A methionine on one strand of the target, a DUF3617 family protein from Pseudorhodoplanes sp., lay where two helices of an 85-residue minibinder met its surface. All structures and effects described here were worked out by computation, not observed in an experiment.

Target sequence: MKVPRGAVSIHSGCPVAPCACRATLAAMLGSLLLIRAAGAVEAVRPGQWRITTRVLMNGTTMPAEVKTRCLTAEQAGDPARTFSPEVASVNTACERLDQKLDRGRLTWRMRCRGQIDIDVAGEFNFDSPERYIATVRTKAFMAGRPVADSSAAIEGVHAGPCP

Starting binder: MKEEEKSFSRILKTFFKQFEKQIDELDDDLNREEAEIIVQAHFATLLLSIPDIDDDEYEEFDEALEKFLDKVDRKRKKKKKKKKK

Predicted complex (target, then binder):
Amino acid sequence: MKVPRGAVSIHSGCPVAPCACRATLAAMLGSLLLIRAAGAVEAVRPGQWRITTRVLMNGTTMPAEVKTRCLTAEQAGDPARTFSPEVASVNTACERLDQKLDRGRLTWRMRCRGQIDIDVAGEFNFDSPERYIATVRTKAFMAGRPVADSSAAIEGVHAGPCP
Amino acid sequence: MKEEEKSFSRILKTFFKQFEKQIDELDDDLNREEAEIIVQAHFATLLLSIPDIDDDEYEEFDEALEKFLDKVDRKRKKKKKKKKK
């Protein structure tokens, strides 16, 4: 009732099995040279954030708005998605033109078409896991005529755990 | 937290005040639909910049927008009466 160890040896490749295993390991080791890009930015800290926004709209300064936002670990782990806009529907179709996250700097552009053409550009600089500074610029045109020119200055500061 | 409740209302007041100036300065005969499109384009800037605008804030905007558009209609009717004189 014991199966001898020699019975598990495959004759077609077993005398070369060490070589076959080494060839297999060499192929897997070659794949390990596909190192993840080291461009990972400092992680955004999950938790409660205090966000201050100041908007300049057509030369008019809006009162500052302070809001809190609870970022989950999933949201904090995906800053490109979390800090890029969802499409706002105001009777226009919007297209994402680009989105790039590199070394703690997120930029994105969006264009909406319709009775009004809208160009939006955002830049987020994640200075640390606990702080970011951003700008959002919007320009809108109606039949080629400018009708909106806005910029927002945004600061986010980590304020502790979520409630 | 009470300060956060009032700040959005102040933003909306300033927001619509600029459009009242813009309408007075333009000699164009903007209709209600055109005015709404322009205002909605500007409100999109606030949506992109201010996080987590909630349902009550959206409702406050919608109410203020209706009042503003009613004013646009009234000014348009006044301009038509003056032109017919």
């Amino acid at each position: 009732m014991k199966v001898p160890r020699g019975a598990v040896s495959i004759h077609s490749g077993c005398p070369v099995a060490p070589c076959a295993c080494r060839a297999t390991l060499a192929a897997m080791l070659g794949s390990l040279l596909l190192i993840r890009a080291a461009g990972a930015v400092e992680a955004v800290r999950p938790g409660q954030w205090r966000i201050t926004t100041r908007v300049l709209m057509n030369g008019t300064t809006m009162p500052a708005e302070v809001k809190t936002r609870c970022l989950t670990a999933e949201q904090a782990g995906d800053p490109a998605r979390t800090f890029s806009p969802e499409v706002a529907s105001v009777n226009t179709a919007c297209e994402r033109l680009d989105q790039k996250l590199d070394r703690g700097r997120l930029t994105w552009r969006m264009r909406c078409r319709g009775q009004i053409d809208i160009d939006v550009a955002g830049e987020f600089n994640f200075d640390s896991p606990e702080r970011y500074i951003a700008t959002v610029r919007t320009k809108a045109f109606m039949a080629g005529r400018p009708v909106a020119d806005s910029s927002a200055a945004i600061e986010g500061v980590h304020a502790g755990p979520c409630p | 937290m009470k300060e956060e409740e009032k700040s959005f209302s102040r933003i909306l007041k300033t927001f619509f005040k600029q459009f009242e100036k813009q309408i007075d300065e333009l000699d164009d005969d903007l209709n209600r639909e055109e005015a709404e499109i322009i205002v909605q384009a500007h409100f999109a800037t606030l949506l992109l910049s201010i996080p987590d605008i909630d349902d009550d804030e959206y409702e406050e905007f919608d109410e203020a927008l209706e009042k503003f558009l009613d004013k646009v209609d009234r000014k348009r009717k006044k301009k038509k009466k003056k032109k017919k004189k």

That methionine, M57, touched F15 on the binder's first helix and H42 and L46 on its second. The first helix also ran along target M62, P63 and E65, while the second reached target I116, V120 and T138. The following loop and third helix met target K67.

## Round 1: position 49

For the variant with S to A at position 49, predicted binding improved. On the second helix, serine had only grazed target T53, V55, V136, A152 and I154. Alanine made a backbone hydrogen bond to T53, and binder I38 and H42 gained packing against target V147 and N58, respectively. The largely nonpolar surroundings probably suited a methyl group better than a hydroxyl, which is costly to bury without a partner. This variant became the running best.

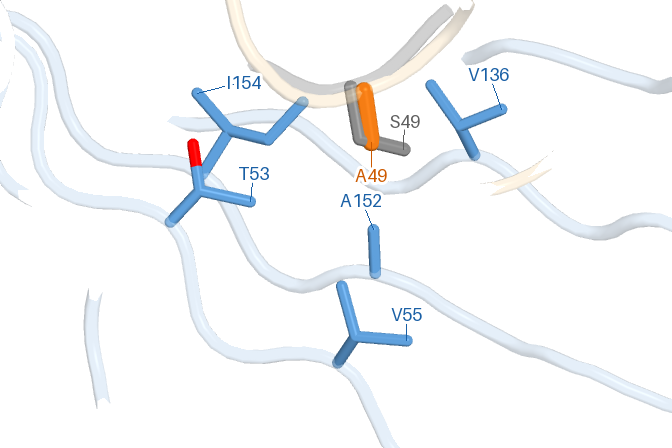
S to A at position 49, with the old side chain gray, the new one orange, and target T53, V55, V136, A152 and I154 blue. The close-ups each come from a single predicted structure, whose polar contacts are dashed; a bond that most other predictions lack is treated as absent in the text.

## Round 2: position 3

E to Q at position 3 left the binder's predicted hold as it was. Neither residue made lasting contact from this loop, so removing the charge probably mattered little. Binder Q40 picked up contacts with target M1, K2 and V3, to no evident benefit, and the change was not kept.

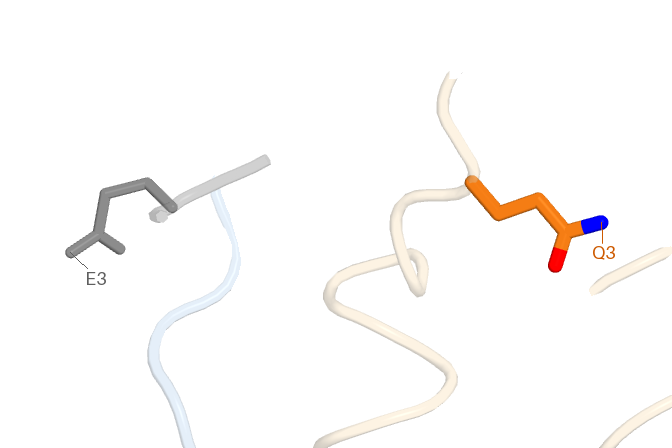
E to Q at position 3, with the old binder laid onto the new pose and no target residue near enough to draw.

## Round 3: positions 10 and 48

With R to Q at position 10 and L to F at position 48 introduced, computed affinity fell. On the first helix, glutamine still touched target P63. On the second, phenylalanine kept leucine's contacts with target P85, M110 and V120 and added V87 and W108. However, binder H42 stopped packing against target N58, binder L46 left M57, and binder A49 lost its bond to T53. The ring may have displaced its neighbours, but the two changes could not be separated. Both were dropped.

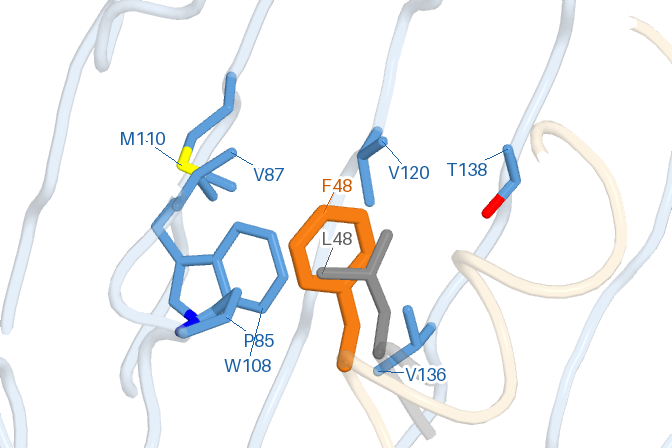
L to F at position 48, with target P85, V87, W108, M110 and V120.

## Round 4: position 49

Modelled with the target, the variant with A to M at position 49 seemed no different as a binder. Methionine traded the backbone bond to target T53 for packing against V55, V136, T138, S150, S151 and A152, while binder I38, H42 and T45 each gave up some packing. The patch apparently accepted a longer nonpolar side chain, with gains and losses balancing. Alanine stayed.

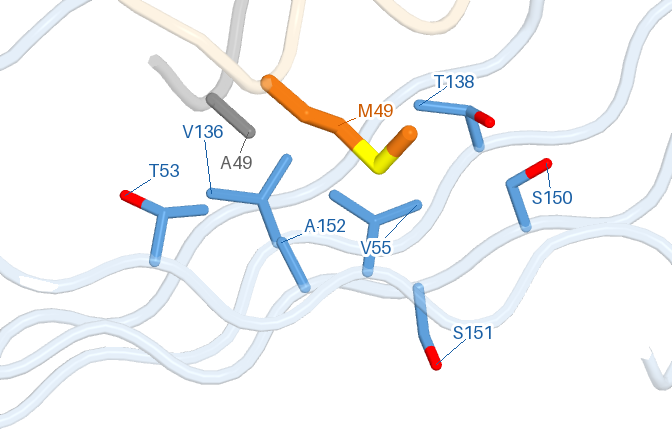
A to M at position 49, with target T53, V55, V136, T138, S150, S151 and A152.

## Round 5: position 6

K to F at position 6 amounted to a predicted downgrade. Lysine had no steady partner from this loop, whereas phenylalanine lay against target E65 and K67. The binder shifted, and although its R10 gained a salt bridge to E65, R10 and I11 left target P63 and binder F8 lost its backbone bond to E65. The new contacts probably did not repay unseating the first helix, and the change was discarded.

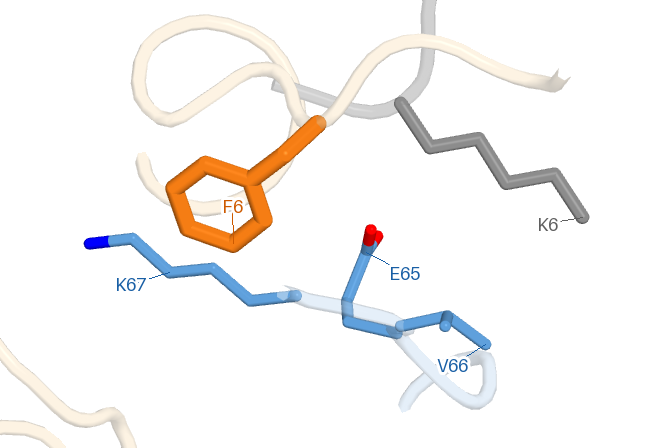
K to F at position 6, with the old binder laid onto the new pose, beside target E65, V66 and K67.

## Round 6: position 11

For the variant with I to D at position 11, predicted binding deteriorated sharply. On the first helix, isoleucine had rested against target P63 and E65. Aspartate lost P63 and brought a negative charge close to that of E65. The pose moved, and binder F8 again lost its backbone bond. Repulsion and lost nonpolar packing were the likely causes, and isoleucine was retained.

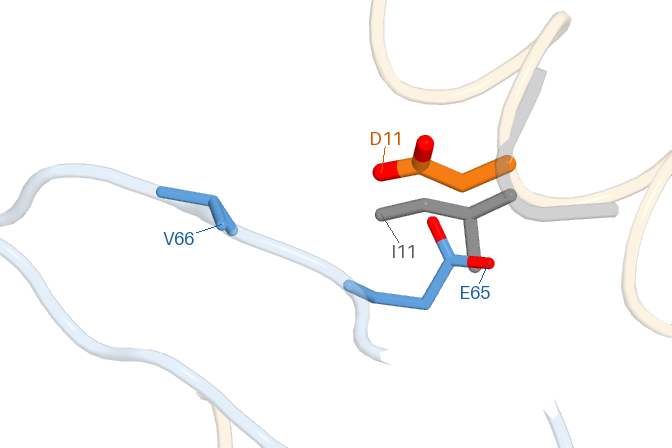
I to D at position 11, with the old binder laid onto the new pose, beside target E65 and V66.

## Round 7: positions 10 and 45

R to I at position 10 with T to S at position 45 left the modelled hold far looser than that of the running best. Isoleucine still touched target P63. On the second helix, threonine had packed against target S150, whereas serine hydrogen-bonded to it and touched T138. These local differences hardly explained so large a loss, though the binder also shifted and its F8 lost the bond to target E65. Neither change could be blamed alone, and neither was kept.

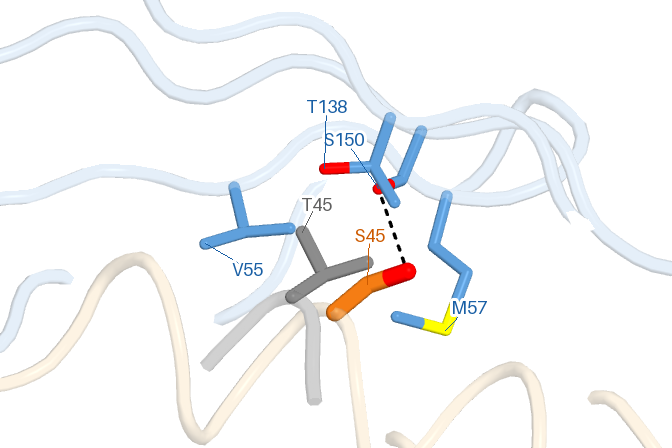
T to S at position 45, with target V55, M57, T138 and S150.

## Round 8: positions 42 and 44

With H to T at position 42 and A to K at position 44, both on the second helix, computed affinity fell steeply. Threonine kept target M57 and A148 but lost histidine's packing and hydrogen bond with N58, perhaps because it was too short. Alanine had only brushed target I118, and lysine found no stable partner. The missing bond was a plausible cause, although the lysine may have contributed. Both were dropped.

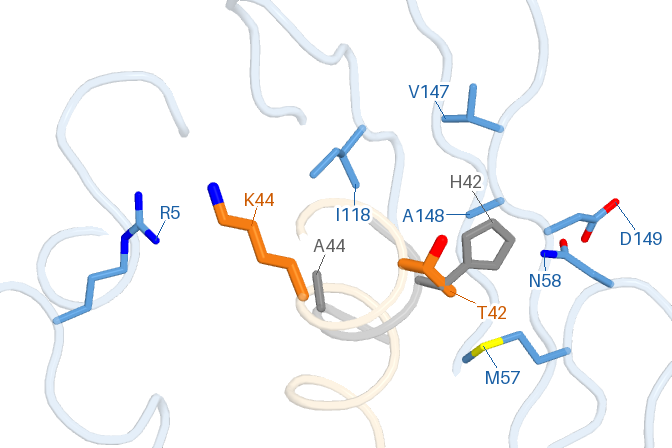
H to T at position 42 and A to K at position 44, with target R5, M57, N58, I118, V147 and A148.

## Round 9: position 15

In the modelled complex, the variant with F to I at position 15 seemed a weaker binder. Both side chains touched target M57, but binder R10 and I11 came away from target P63, and binder H42 lost packing against N58. New contacts, including a hydrogen bond from binder Q18 to target T60, did not compensate. The flat ring may have seated the first helix better than a branched side chain, and it stayed.

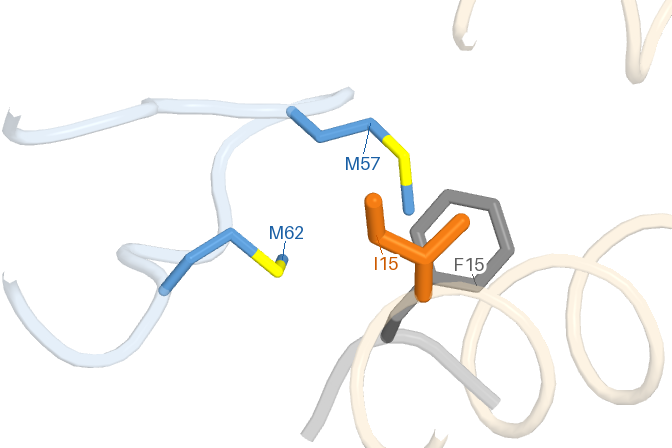
F to I at position 15, with target M57 and M62.

## Round 10: position 51

P to A at position 51 was a step down in predicted binding. In the loop after the second helix, proline had packed against target I51 and K67. Alanine kept K67 and made a backbone bond to target E65, but lost I51. The pose shifted, and binder L48 left target V120. Proline restricts the backbone and may have held this loop in a useful shape. It was retained.

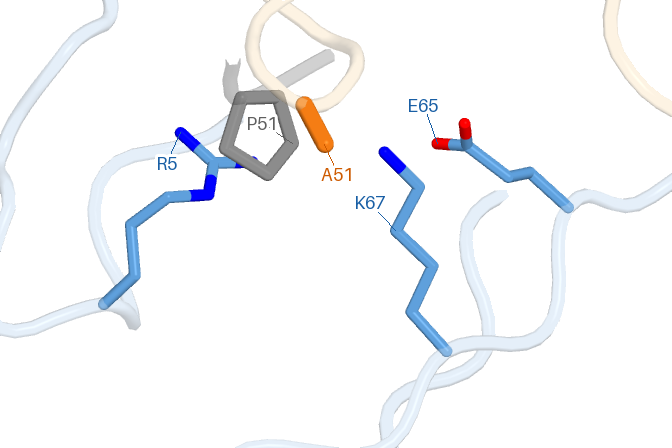
P to A at position 51, with the old binder laid onto the new pose, beside target R5, E65 and K67.

## Round 11: position 42

For the variant with H to N at position 42, predicted binding improved. Asparagine no longer packed against target N58, but preserved the hydrogen bond to it and the contacts with M57 and A148. It added a bond to the backbone of target V147, and binder T45 gained one to target S150. A compact amide, able to donate and accept hydrogen bonds, probably fitted these polar groups better than the ring had. N42 joined A49 in the running best.

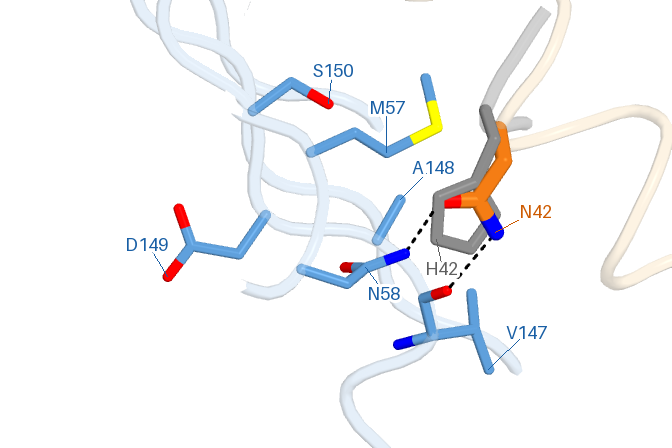
H to N at position 42, with target M57, N58, V147, A148 and S150.

## Round 12: positions 18 and 58

Q to L at position 18 with Y to E at position 58 left the predicted hold about the same. On the first helix, leucine kept glutamine's contact with target M57 and added T60. On the third, glutamate lost tyrosine's packing against target R5 and formed no lasting salt bridge, despite the opposite charges. The effects were either small or offsetting, and neither change was carried forward.

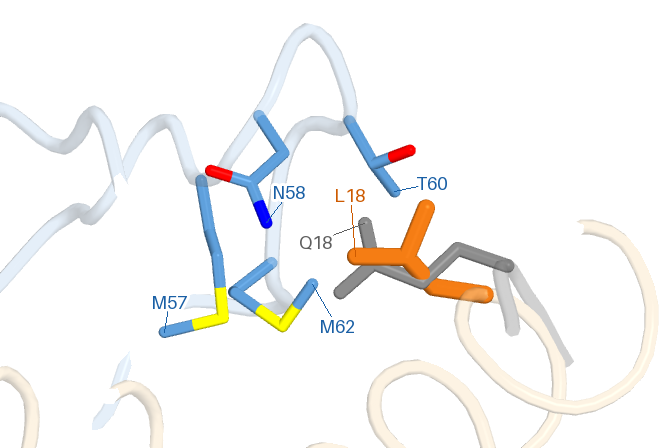
Q to L at position 18, with target M57, N58, T60 and M62.

## Round 13: position 55

With D to Y at position 55 introduced, computed affinity held steady. From the third helix, aspartate had touched target R5 and formed a salt bridge with it, whereas tyrosine made no persistent contact. The bridge seemingly contributed little, as often happens when water competes for charged groups. The running best was unchanged.

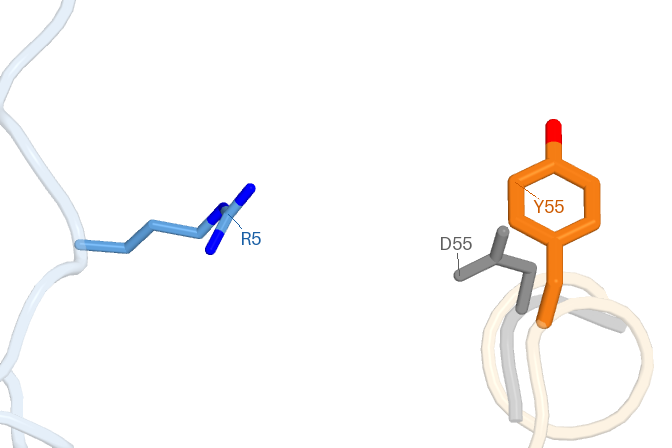
D to Y at position 55, with target R5.

## Round 14: positions 11 and 14

The variant with I to F at position 11 and T to W at position 14 was modelled as a much weaker binder. Phenylalanine exchanged target P63 and E65 for M62. Tryptophan kept threonine's partners, target M62 and P63, and extended to T60 and T61. The binder moved, its I37 leaving target M142 and its T45 losing the bond to S150. Together the rings were probably too bulky for this face of the first helix. Both were discarded.

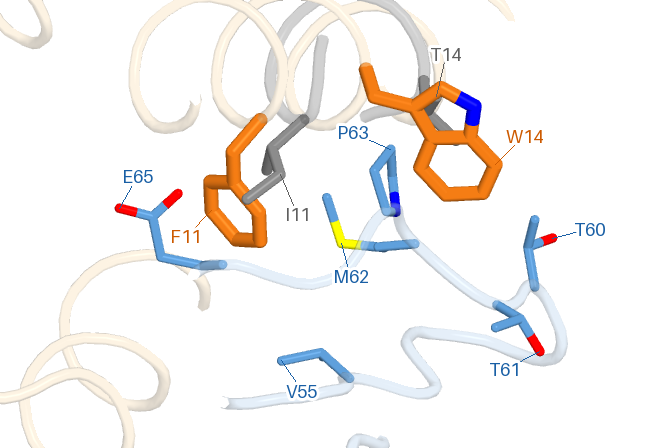
I to F at position 11 and T to W at position 14, with target T60, T61, M62, P63 and E65.

## Round 15: position 14

T to D at position 14 was a large predicted downgrade. Aspartate touched target M62 and P63 just as threonine had, while binder Q18 left target M57 and binder P51 left target K67. Pressing a charge against nonpolar side chains probably stripped away water without supplying a replacement partner. Threonine stayed.

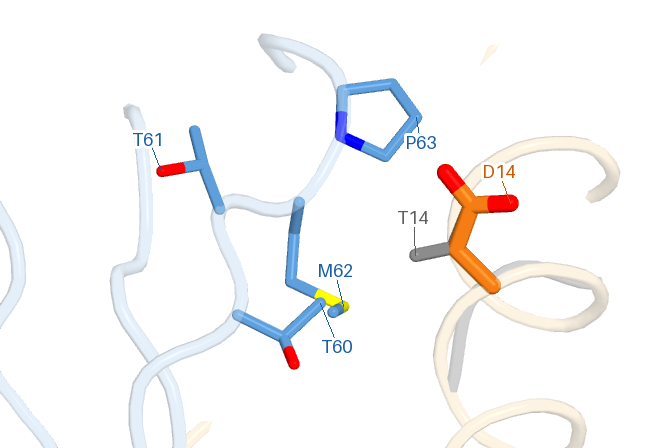
T to D at position 14, with target T60, T61, M62 and P63.

## Round 16: positions 37 and 45

For the variant with I to L at position 37 and T to A at position 45, predicted binding improved. Leucine kept target I116 and M142 and added Q115. Alanine retained target T138 but gave up the packing and hydrogen bond with S150, while binder L48 regained target M110. Both new residues favor helices more than those they replaced, so the second helix may have settled better, though neither could be credited alone. Both entered the running best.

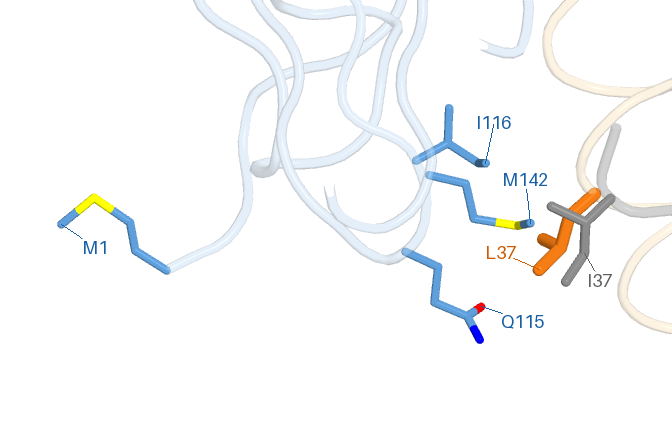
I to L at position 37, with target M1, Q115, I116 and M142.

## Round 17: positions 29 and 48

D to E at position 29 with L to F at position 48 left the predicted hold as it was. Neither acid at loop position 29 engaged the target. Phenylalanine kept target M110 and V120 and added V8 and P85, without the losses seen in round 3. Because the accompanying change and the running best both differed, the earlier decline remained unassigned, but the ring had brought no evident gain in either pairing. Neither change was kept.

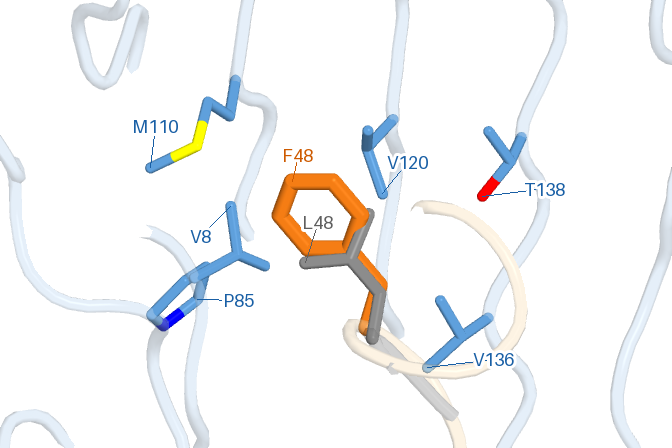
L to F at position 48, with target V8, P85, M110 and V120.

## The overall best design

The best design came from round 16 and was predicted to bind far better than the start. It carried S to A at position 49, H to N at position 42, I to L at position 37 and T to A at position 45.

Final binder: MKEEEKSFSRILKTFFKQFEKQIDELDDDLNREEAELIVQANFAALLLAIPDIDDDEYEEFDEALEKFLDKVDRKRKKKKKKKKK

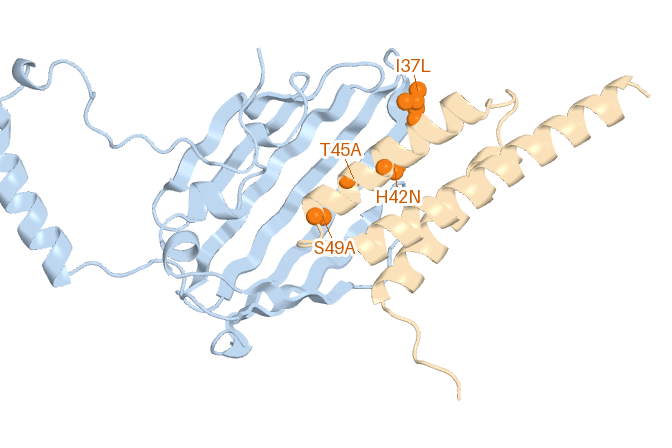
The whole final complex, with the target pale blue, the binder pale orange and side chains that differ from the start as orange spheres.

## What the target wanted

The predictions favored a mostly nonpolar second helix, with binder L37 and I38 near target M142, L46 on target V55 and M57, and L48 on target M110 and V120. Alanine at position 45 was favored in company with L37. Position 49 did better with alanine than serine, and methionine added nothing further. The polar exception was position 42, where asparagine linked target N58 and the backbone of V147.

On the first helix, the predictions favored an aromatic ring at position 15 against target M57, and uncharged, moderately sized residues at positions 11 and 14 along target M62, P63 and E65. Proline was preferred at position 51, beside target K67. They argued against aspartate at position 11 or 14, large rings at both together, phenylalanine at position 6, and the pairings of I10 with S45 and T42 with K44. Extra contacts did not by themselves improve predicted binding, and every variant that shifted the binder's pose fared worse.